Scientist: The target is the UPF0311 protein E8L99_02660 from Hyphomicrobiales: MSFASSRRPPMPAPSLVPVFSIAAEVAPAVEVGMTPVGERRLIPILGGEVTGPRLSGKVLPGGTDYQSIRDAGLADIHARYVIETADGARIYVENTGIRRGPPDLIARLRQGEVIDASKIYFRTVPRFETASPDHLWLMRSIFVCVGTRLPDRVLLDIYEVG

The starting design is a 92-residue minibinder: DEDEDEESDELDEEDEAFSREYFSEEDRLLLRHARRLAARLKRIMGDDGDPEEFRDRIAENYDLAVEAGYGRASEEAKPALVAMYAHKRFGL

Modelled complex:
Amino acid sequence: MSFASSRRPPMPAPSLVPVFSIAAEVAPAVEVGMTPVGERRLIPILGGEVTGPRLSGKVLPGGTDYQSIRDAGLADIHARYVIETADGARIYVENTGIRRGPPDLIARLRQGEVIDASKIYFRTVPRFETASPDHLWLMRSIFVCVGTRLPDRVLLDIYEVG
Amino acid sequence: DEDEDEESDELDEEDEAFSREYFSEEDRLLLRHARRLAARLKRIMGDDGDPEEFRDRIAENYDLAVEAGYGRASEEAKPALVAMYAHKRFGL
């Protein structure tokens, strides 16, 4: 009996299927400042809207993005909040990822300018928790997100990994 | 914050009159963002600022803000808004 030593080819790249978008309304940053474990900023989430083919509803107030700044052009995103769906269900969201770009553009973005989103890398991996049977598909797939930071809101386009 | 030592980014009476003529209530965020940028450019560019660069920056930001969903601009509102802030800044 002979054993094949060749590696099998990788599986095809997964697809990305758009499922919904979030427009999260945000308050001005609360600057904690440089701490012994890095620079800390909090972005309070005031509310917002959820629209899309698979989900619609609103963002409840009370959430926050707990940002860690690694350097002038690089932030770690860590947002926690709740969506209330149009049918009245509640979905807890924990969304982590990376926002990076040229330091001068990031500085202008942080100062409230609208920046060309194609020049900023903003990618996250949201996780979801819900008790609603109608929304359990959110807990049965991997999702990725393209974010756009605007002066008073964050746009989040969410894709299911196929 | 450098905005606290200057005139407020809040709309003044001239901005409000412009808004009533060219914008719906929904579009007021476009005006506020343009005003904030105009104030920042005034500080950054100083007295030697190039009016054409100033106009270009306001116009570009306006387009980006419309694409981002801050409002729906009429064809005449953009050039009128750019002209208003250039006039406020340079007297042109």
């Amino acid at each position: 009996m002979s054993f094949a030593s060749s590696r099998r080819p990788p599986m095809p790249a997964p697809s990305l299927v758009p499922v919904f978008s979030i427009a999260a309304e945000v308050a001005p940053a609360v600057e904690v400042g440089m701490t012994p474990v890095g620079e800390r900023r909090l972005i309070p989430i005031l509310g917002g809207e959820v629209t899309g083919p698979r989900l619609s509803g609103k963002v409840l107030p009370g959430g926050t993005d707990y940002q860690s700044i690694r350097d002038a052009g690089l932030a770690d995103i860590h947002a926690r909040y709740v969506i209330e769906t149009a049918d009245g269900a509640r979905i807890y969201v924990e969304n982590t990822g990376i926002r990076r770009g040229p330091p001068d553009l990031i500085a202008r973005l942080r100062q409230g300018e609208v920046i060309d989103a194609s020049k900023i890398y903003f990618r996250t991996v949201p996780r979801f928790e819900t008790a609603s049977p109608d929304h359990l598909w959110l807990m049965r797939s991997i999702f990725v997100c393209v974010g756009t930071r605007l002066p008073d809101r964050v746009l989040l386009d969410i894709y299911e990994v196929g | 914050d450098e905005d606290e030592d200057e005139e407020s980014d809040e709309l003044d009476e001239e901005d409000e009159a412009f808004s009533r003529e060219y914008f719906s209530e929904e579009d007021r965020l476009l005006l506020r963002h343009a005003r904030r940028l105009a104030a920042r450019l005034k500080r950054i560019m100083g007295d030697d600022g190039d009016p054409e660069e100033f106009r270009d920056r306001i116009a570009e930001n306006y387009d980006l803000a419309v694409e981002a969903g801050y409002g729906r601009a009429s064809e005449e509102a953009k050039p009128a808004l750019v002209a208003m802030y250039a006039h406020k800044r340079f007297g042109l």

Which site are we looking at?

Colleague: A mostly loop-built surface spanning target R108 to K119, together with strand residues T148 and L150 and loop residues P151 and D152. Here, residues numbered above 100 are the target's, and the rest are the binder's. All the structures and binding effects come from computation, not measurement. The starting design has no reliably predicted position on the target.

Scientist: What does R57E, in helix 4, do?

Colleague: The old arginine has no contacts we can trust, and reversing its charge lowers predicted affinity. The mutant's placement is also uncertain, so the cause is unclear.

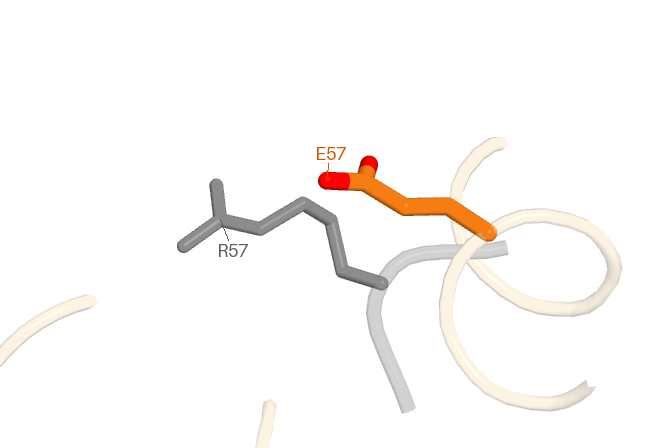
R57E, with the old binder overlaid on the new pose and no target residue in range; close-ups show old side chains in gray, new ones in orange and target residues in blue. Throughout, dashed lines are the polar contacts of just the one model drawn; a bond that most other predictions lack is treated as absent in the text.

Scientist: And H33A/Y70F, in helix 3 and a loop?

Colleague: Neither original residue has a known partner. The mutant scores below the start and remains unplaced, so I can't separate losing the histidine ring from losing the tyrosine hydroxyl.

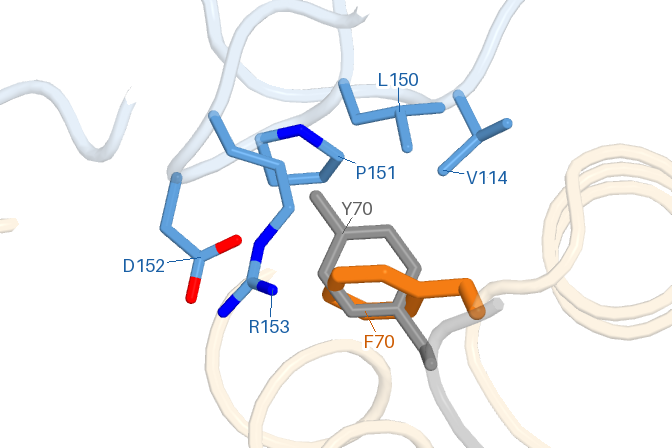
Y70F with target V114 and L150 to R153.

Scientist: What about R40H/R57N/A65W, across helices 3 and 4?

Colleague: Their original contacts are unknown too. Replacing both arginines and enlarging the alanine is expected to reduce affinity. No dependable binding geometry emerges to explain it.

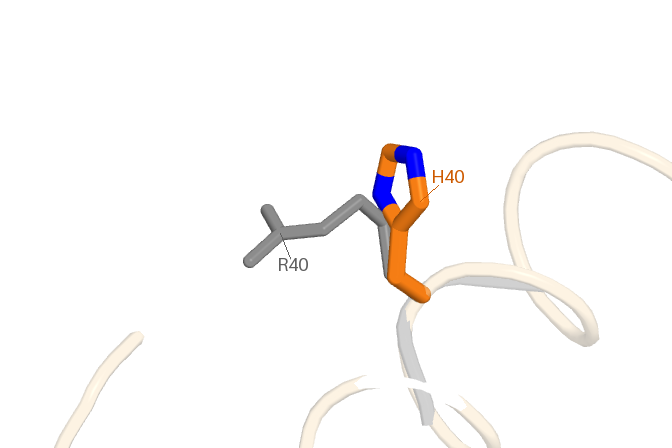
R40H, with the old binder overlaid on the new pose and no target residue in range.

Scientist: How does L29R/R40K/Y70W fare?

Colleague: These swaps add a charge to helix 3, exchange another and enlarge the loop's ring, all without known contacts. Predicted affinity decreases, and the docking is too uncertain to single out a swap.

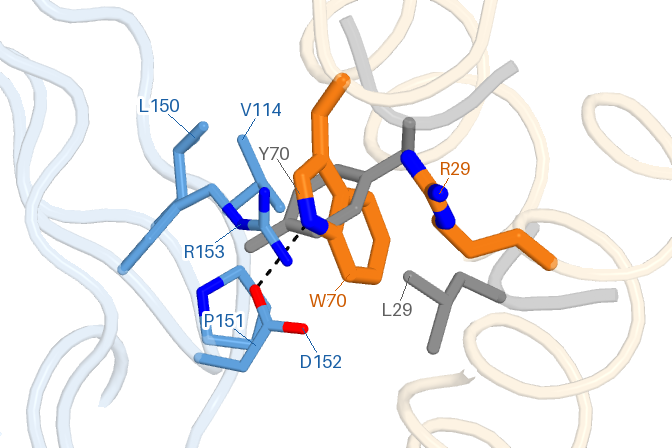
Y70W and L29R with target V114 and L150 to R153.

Scientist: And Y70H alone?

Colleague: The tyrosine's partners are undefined, and histidine is predicted to weaken binding. A smaller, more polar ring may suit this position less, though the structure is too doubtful to say why.

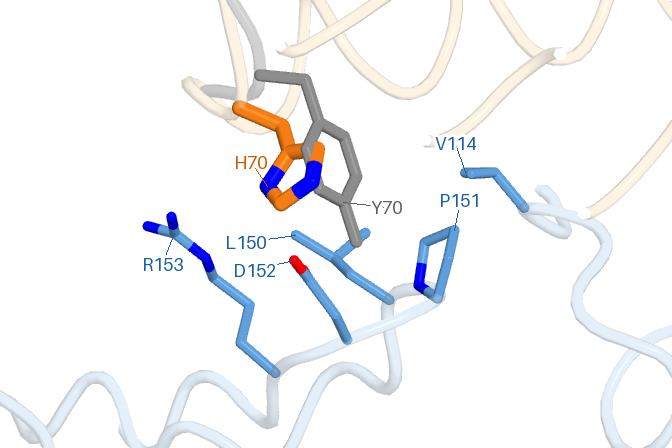
Y70H with target V114 and L150 to R153.

Scientist: What happens with N61Q, in helix 4?

Colleague: The asparagine has no established contacts. With glutamine, predicted affinity increases, and this mutant becomes the template for further swaps. The binder now has a credible position, with Q61 lying against target E113 and V114 and hydrogen-bonding to the V114 backbone. The extra methylene probably lets the amide reach that loop.

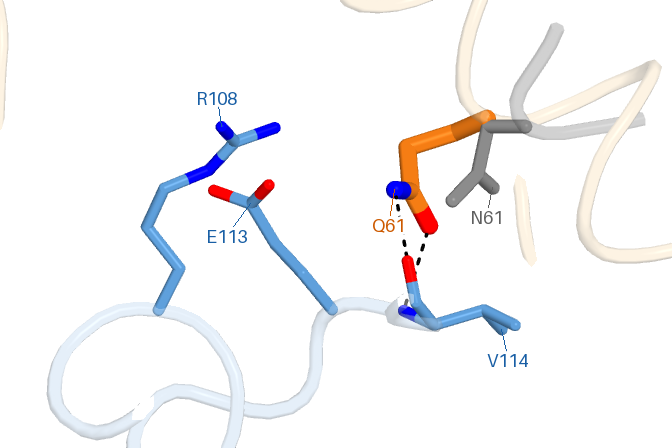
N61Q with target R108, E113 and V114.

Scientist: What would E60A/L64D/Y70I replace?

Colleague: In helix 4, E60 forms a salt bridge with target R108, and L64 rests on V114. Y70 covers L150, P151 and D152 and hydrogen-bonds to D152. The mutant scores far below the template and loses its defined placement. Removing a charge pair, putting an acid against valine and shrinking the ring could each contribute.

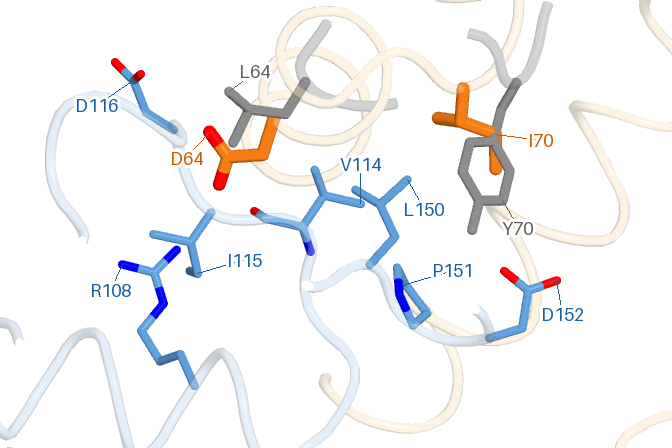
Y70I and L64D, overlaid on the earlier pose, with target R108, V114 to D116 and L150 to D152.

Scientist: And Y70N by itself?

Colleague: It replaces that same ring over L150 to D152. Predicted affinity is much lower, and the docking becomes unreliable. Asparagine can hydrogen-bond, but it is probably too short and polar to cover leucine and proline.

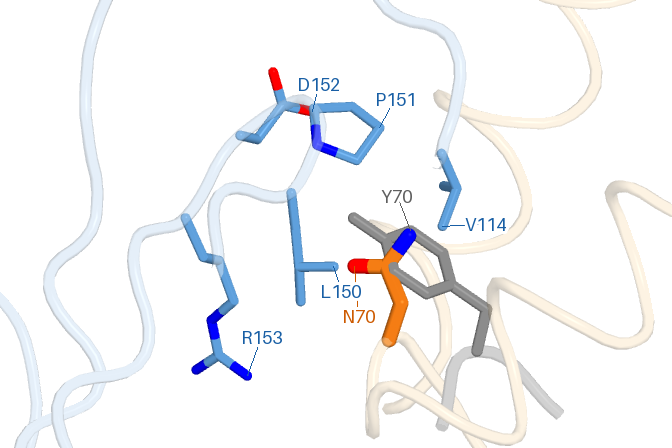
Y70N with target V114 and L150 to R153.

Scientist: What about H33Q/A68Y?

Colleague: H33 only grazes target G112, V114 and P151, while A68, in helix 4, touches L150. The pair is expected to enhance affinity and joins the template. Q33 hydrogen-bonds to the G112 backbone and meets P151. Y68 spreads over V114, T148 and L150 and hydrogen-bonds to the A117 backbone.

Nearby, binder Y70 gains contact with V114, and R40 trades a Q111 backbone bond for contact with E113. Both swaps plausibly improve the fit, but neither can take the credit alone.

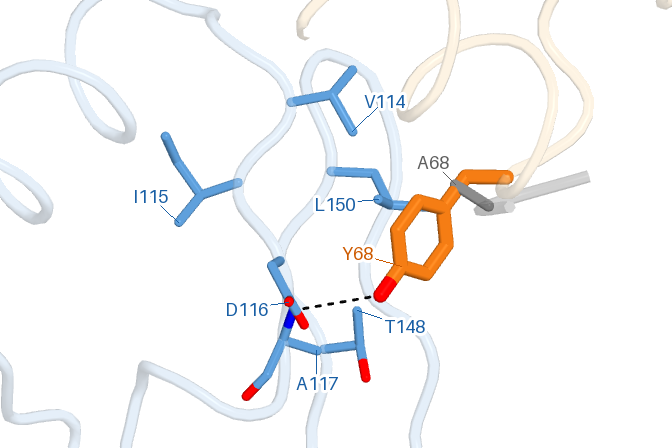
A68Y with target V114 to A117, T148 and L150.

Scientist: How does Q33S/A65S do?

Colleague: Q33 has those G112 and P151 contacts, and A65 just brushes V114. Predicted affinity decreases sharply, and no trustworthy arrangement remains. Serine may fall short of G112 at position 33 and be too polar at 65, but the effects can't be separated.

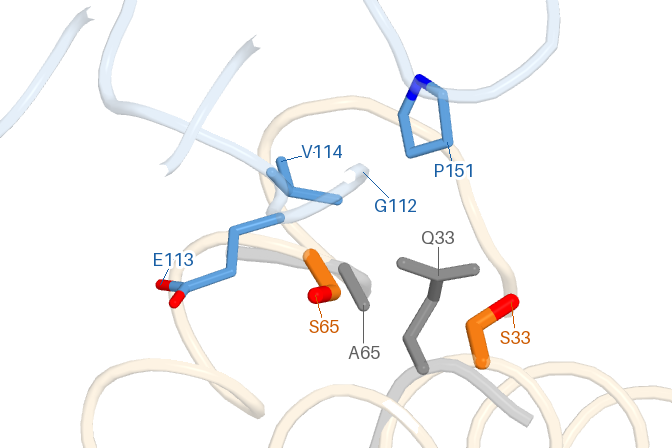
Q33S and A65S, overlaid on the earlier pose, with target G112 to V114 and P151.

Scientist: And A65N alone?

Colleague: It changes only that alanine at the edge of V114. This is predicted to weaken binding greatly, again leaving the placement uncertain. So light a contact hardly explains it. Perhaps the spot needs a small nonpolar residue, or helix 4 suffers, since asparagine and serine both favor helices less than alanine.

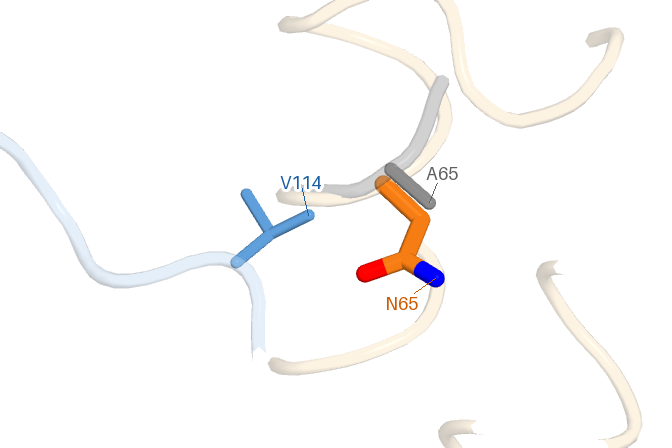
A65N with target V114.

Scientist: What does L29Y do in helix 3?

Colleague: L29 skims target D152 and R153. Predicted affinity is about the same with tyrosine, so the template keeps leucine. Y29 reaches P151, but Q33 loses its contact there and R40 stops resting against E113. The gain and losses may cancel.

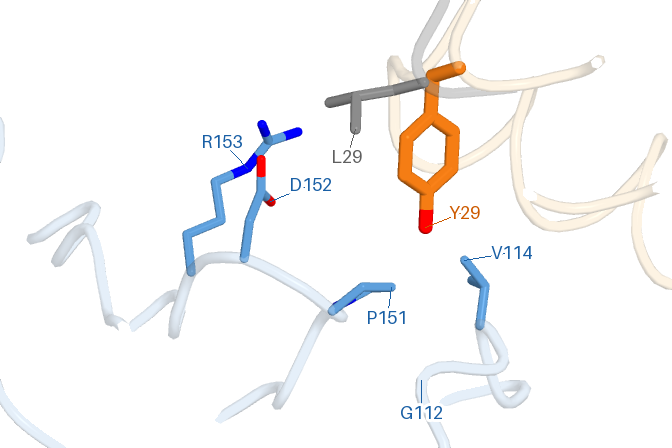
L29Y with target G112, V114 and P151 to R153.

Scientist: And L37Y, further along that helix?

Colleague: L37 sits against target E113. The mutant scores below the template. Y37 still touches E113, R40 regains its Q111 backbone bond and Y68 adds contact with A117. However, the salt bridges from R40 and R57 to E113 disappear, as does the one from E60 to R108. The bulkier ring probably disturbs this charged cluster.

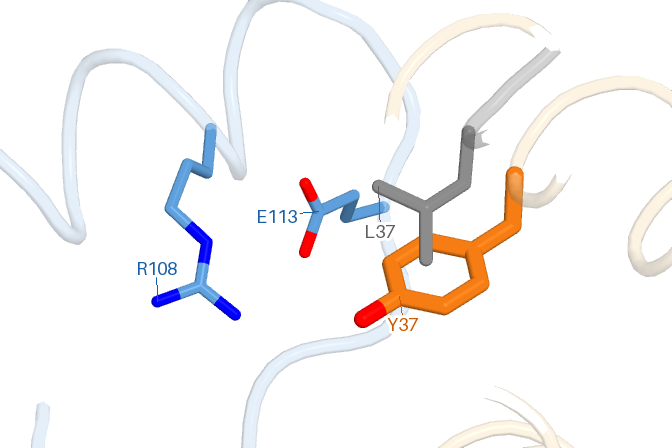
L37Y with target R108 and E113.

Scientist: What about M84F, in helix 5?

Colleague: M84 has no consistent contact with the target. Predicted affinity is higher with phenylalanine, which enters the template. F84 also stays off the interface, while R40 exchanges close packing against E113 for the Q111 backbone bond. The contacts don't explain the gain, though firmer packing within the binder might.

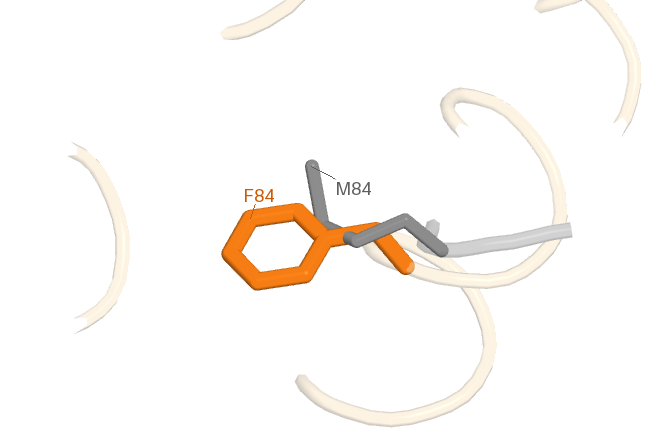
M84F, with no target residue in range.

Scientist: And I44E, in helix 3?

Colleague: I44 makes no lasting target contact. The swap leaves predicted affinity essentially unchanged and isn't kept. E44 finds no partner either, which may be why it matters little, although R40 settles against E113 again.

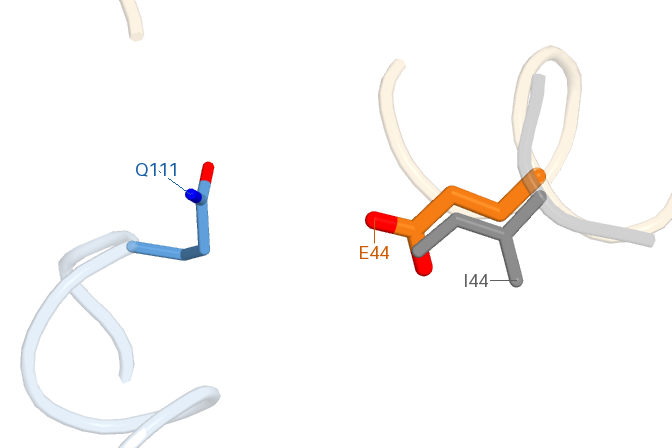
I44E with target Q111.

Scientist: What if it is combined, as E7D/I44E/E67K?

Colleague: None of the originals, in helices 1, 3 and 4, regularly touches the target. Together the swaps are predicted to strengthen binding, and all carry forward. K67 forms a salt bridge with target D116, E44 grazes Q111 and D7 stays clear. Q33 also gains contact with V114, and L64 with I115. Turning an acid into a base beside D116 is the likeliest explanation, but E67K isn't isolated.

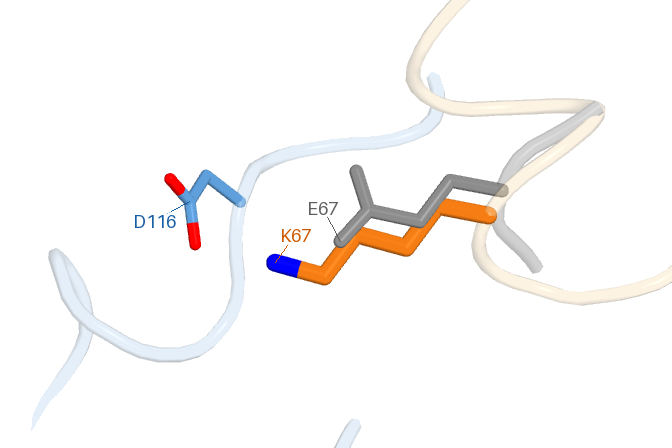
E67K with target D116.

Scientist: How does Y70M fare?

Colleague: Y70 now touches target V114, L150, P151 and D152, with its hydrogen bond to D152. Methionine scores above it and goes into the template. M70 keeps V114 and P151 but gives up L150 and D152, while Y68 is seen packing against T148. That hydrogen bond is evidently dispensable here. A long, flexible, nonpolar chain may fit better beside Y68, consistent with the poorer predictions for polar histidine and asparagine in earlier templates.

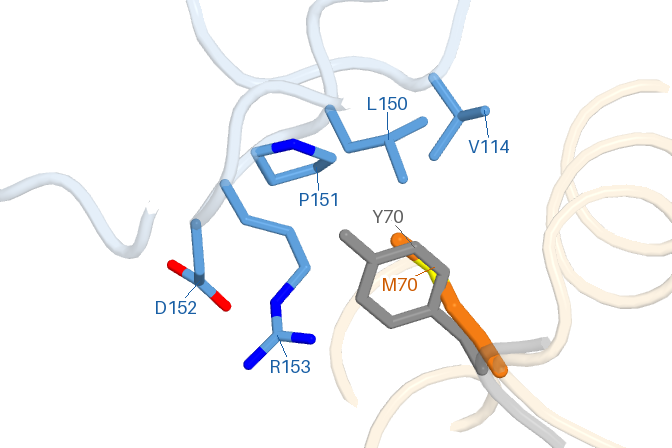
Y70M with target V114 and L150 to R153.

Scientist: And L29R on its own?

Colleague: L29 lightly touches target D152. Arginine is expected to reduce affinity greatly, so leucine stays. R29 makes a salt bridge with D152, but also comes close to the positive R153. Although Y68 gains contact with A117, the bridges from E60 to R108 and K67 to D116 vanish, and M70 leaves V114. Repulsion and a shifted interface probably outweigh the new bridge.

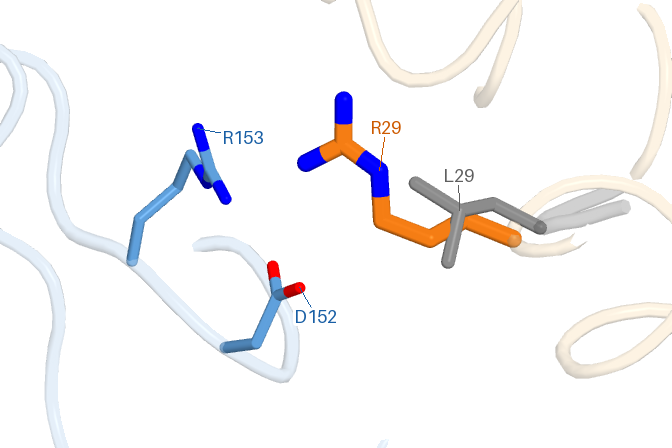
L29R with target D152 and R153.

Scientist: Which design is best overall?

Colleague: The one carrying E7D/H33Q/I44E/N61Q/E67K/A68Y/Y70M/M84F. Its predicted affinity is far higher than the start's, and its interface is modelled with confidence.

Its sequence is: DEDEDEDSDELDEEDEAFSREYFSEEDRLLLRQARRLAARLKREMGDDGDPEEFRDRIAEQYDLAVKYGMGRASEEAKPALVAFYAHKRFGL

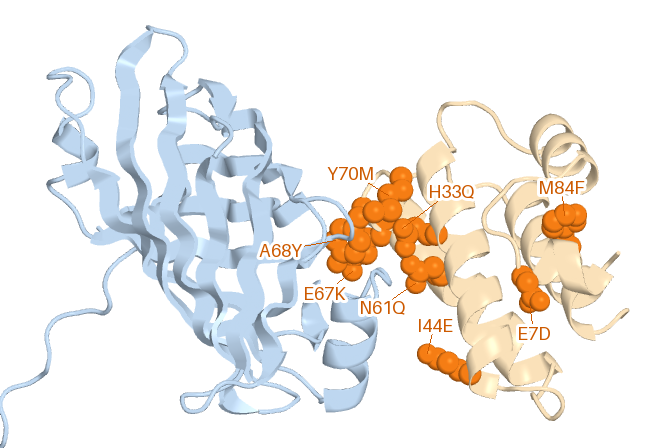
The final complex, with the target in pale blue, the binder in pale orange and side chains that differ from the start as orange spheres.

Scientist: So what does this target want from a binder?

Colleague: The predictions favor nonpolar cover around target V114, extending to I115, L150 and P151, supplied by binder L64, Y68 and a flexible M70. They also favor side chains long enough to hydrogen-bond to the target's loop backbone: Q33 to G112, Q61 to V114 and Y68 to A117. Matching charges surround these, with binder R40 and R57 pairing with E113, E60 with R108, K67 with D116 and R32 with D152, although R57 also lies near the like-charged R108. Away from the interface, phenylalanine is preferred to methionine at 84.

The predictions argue against short polar residues at 65 and 70, a bulky ring at 37, and arginine at 29 beside target R153. A new contact is a poor bargain when it comes at the cost of the existing salt bridges.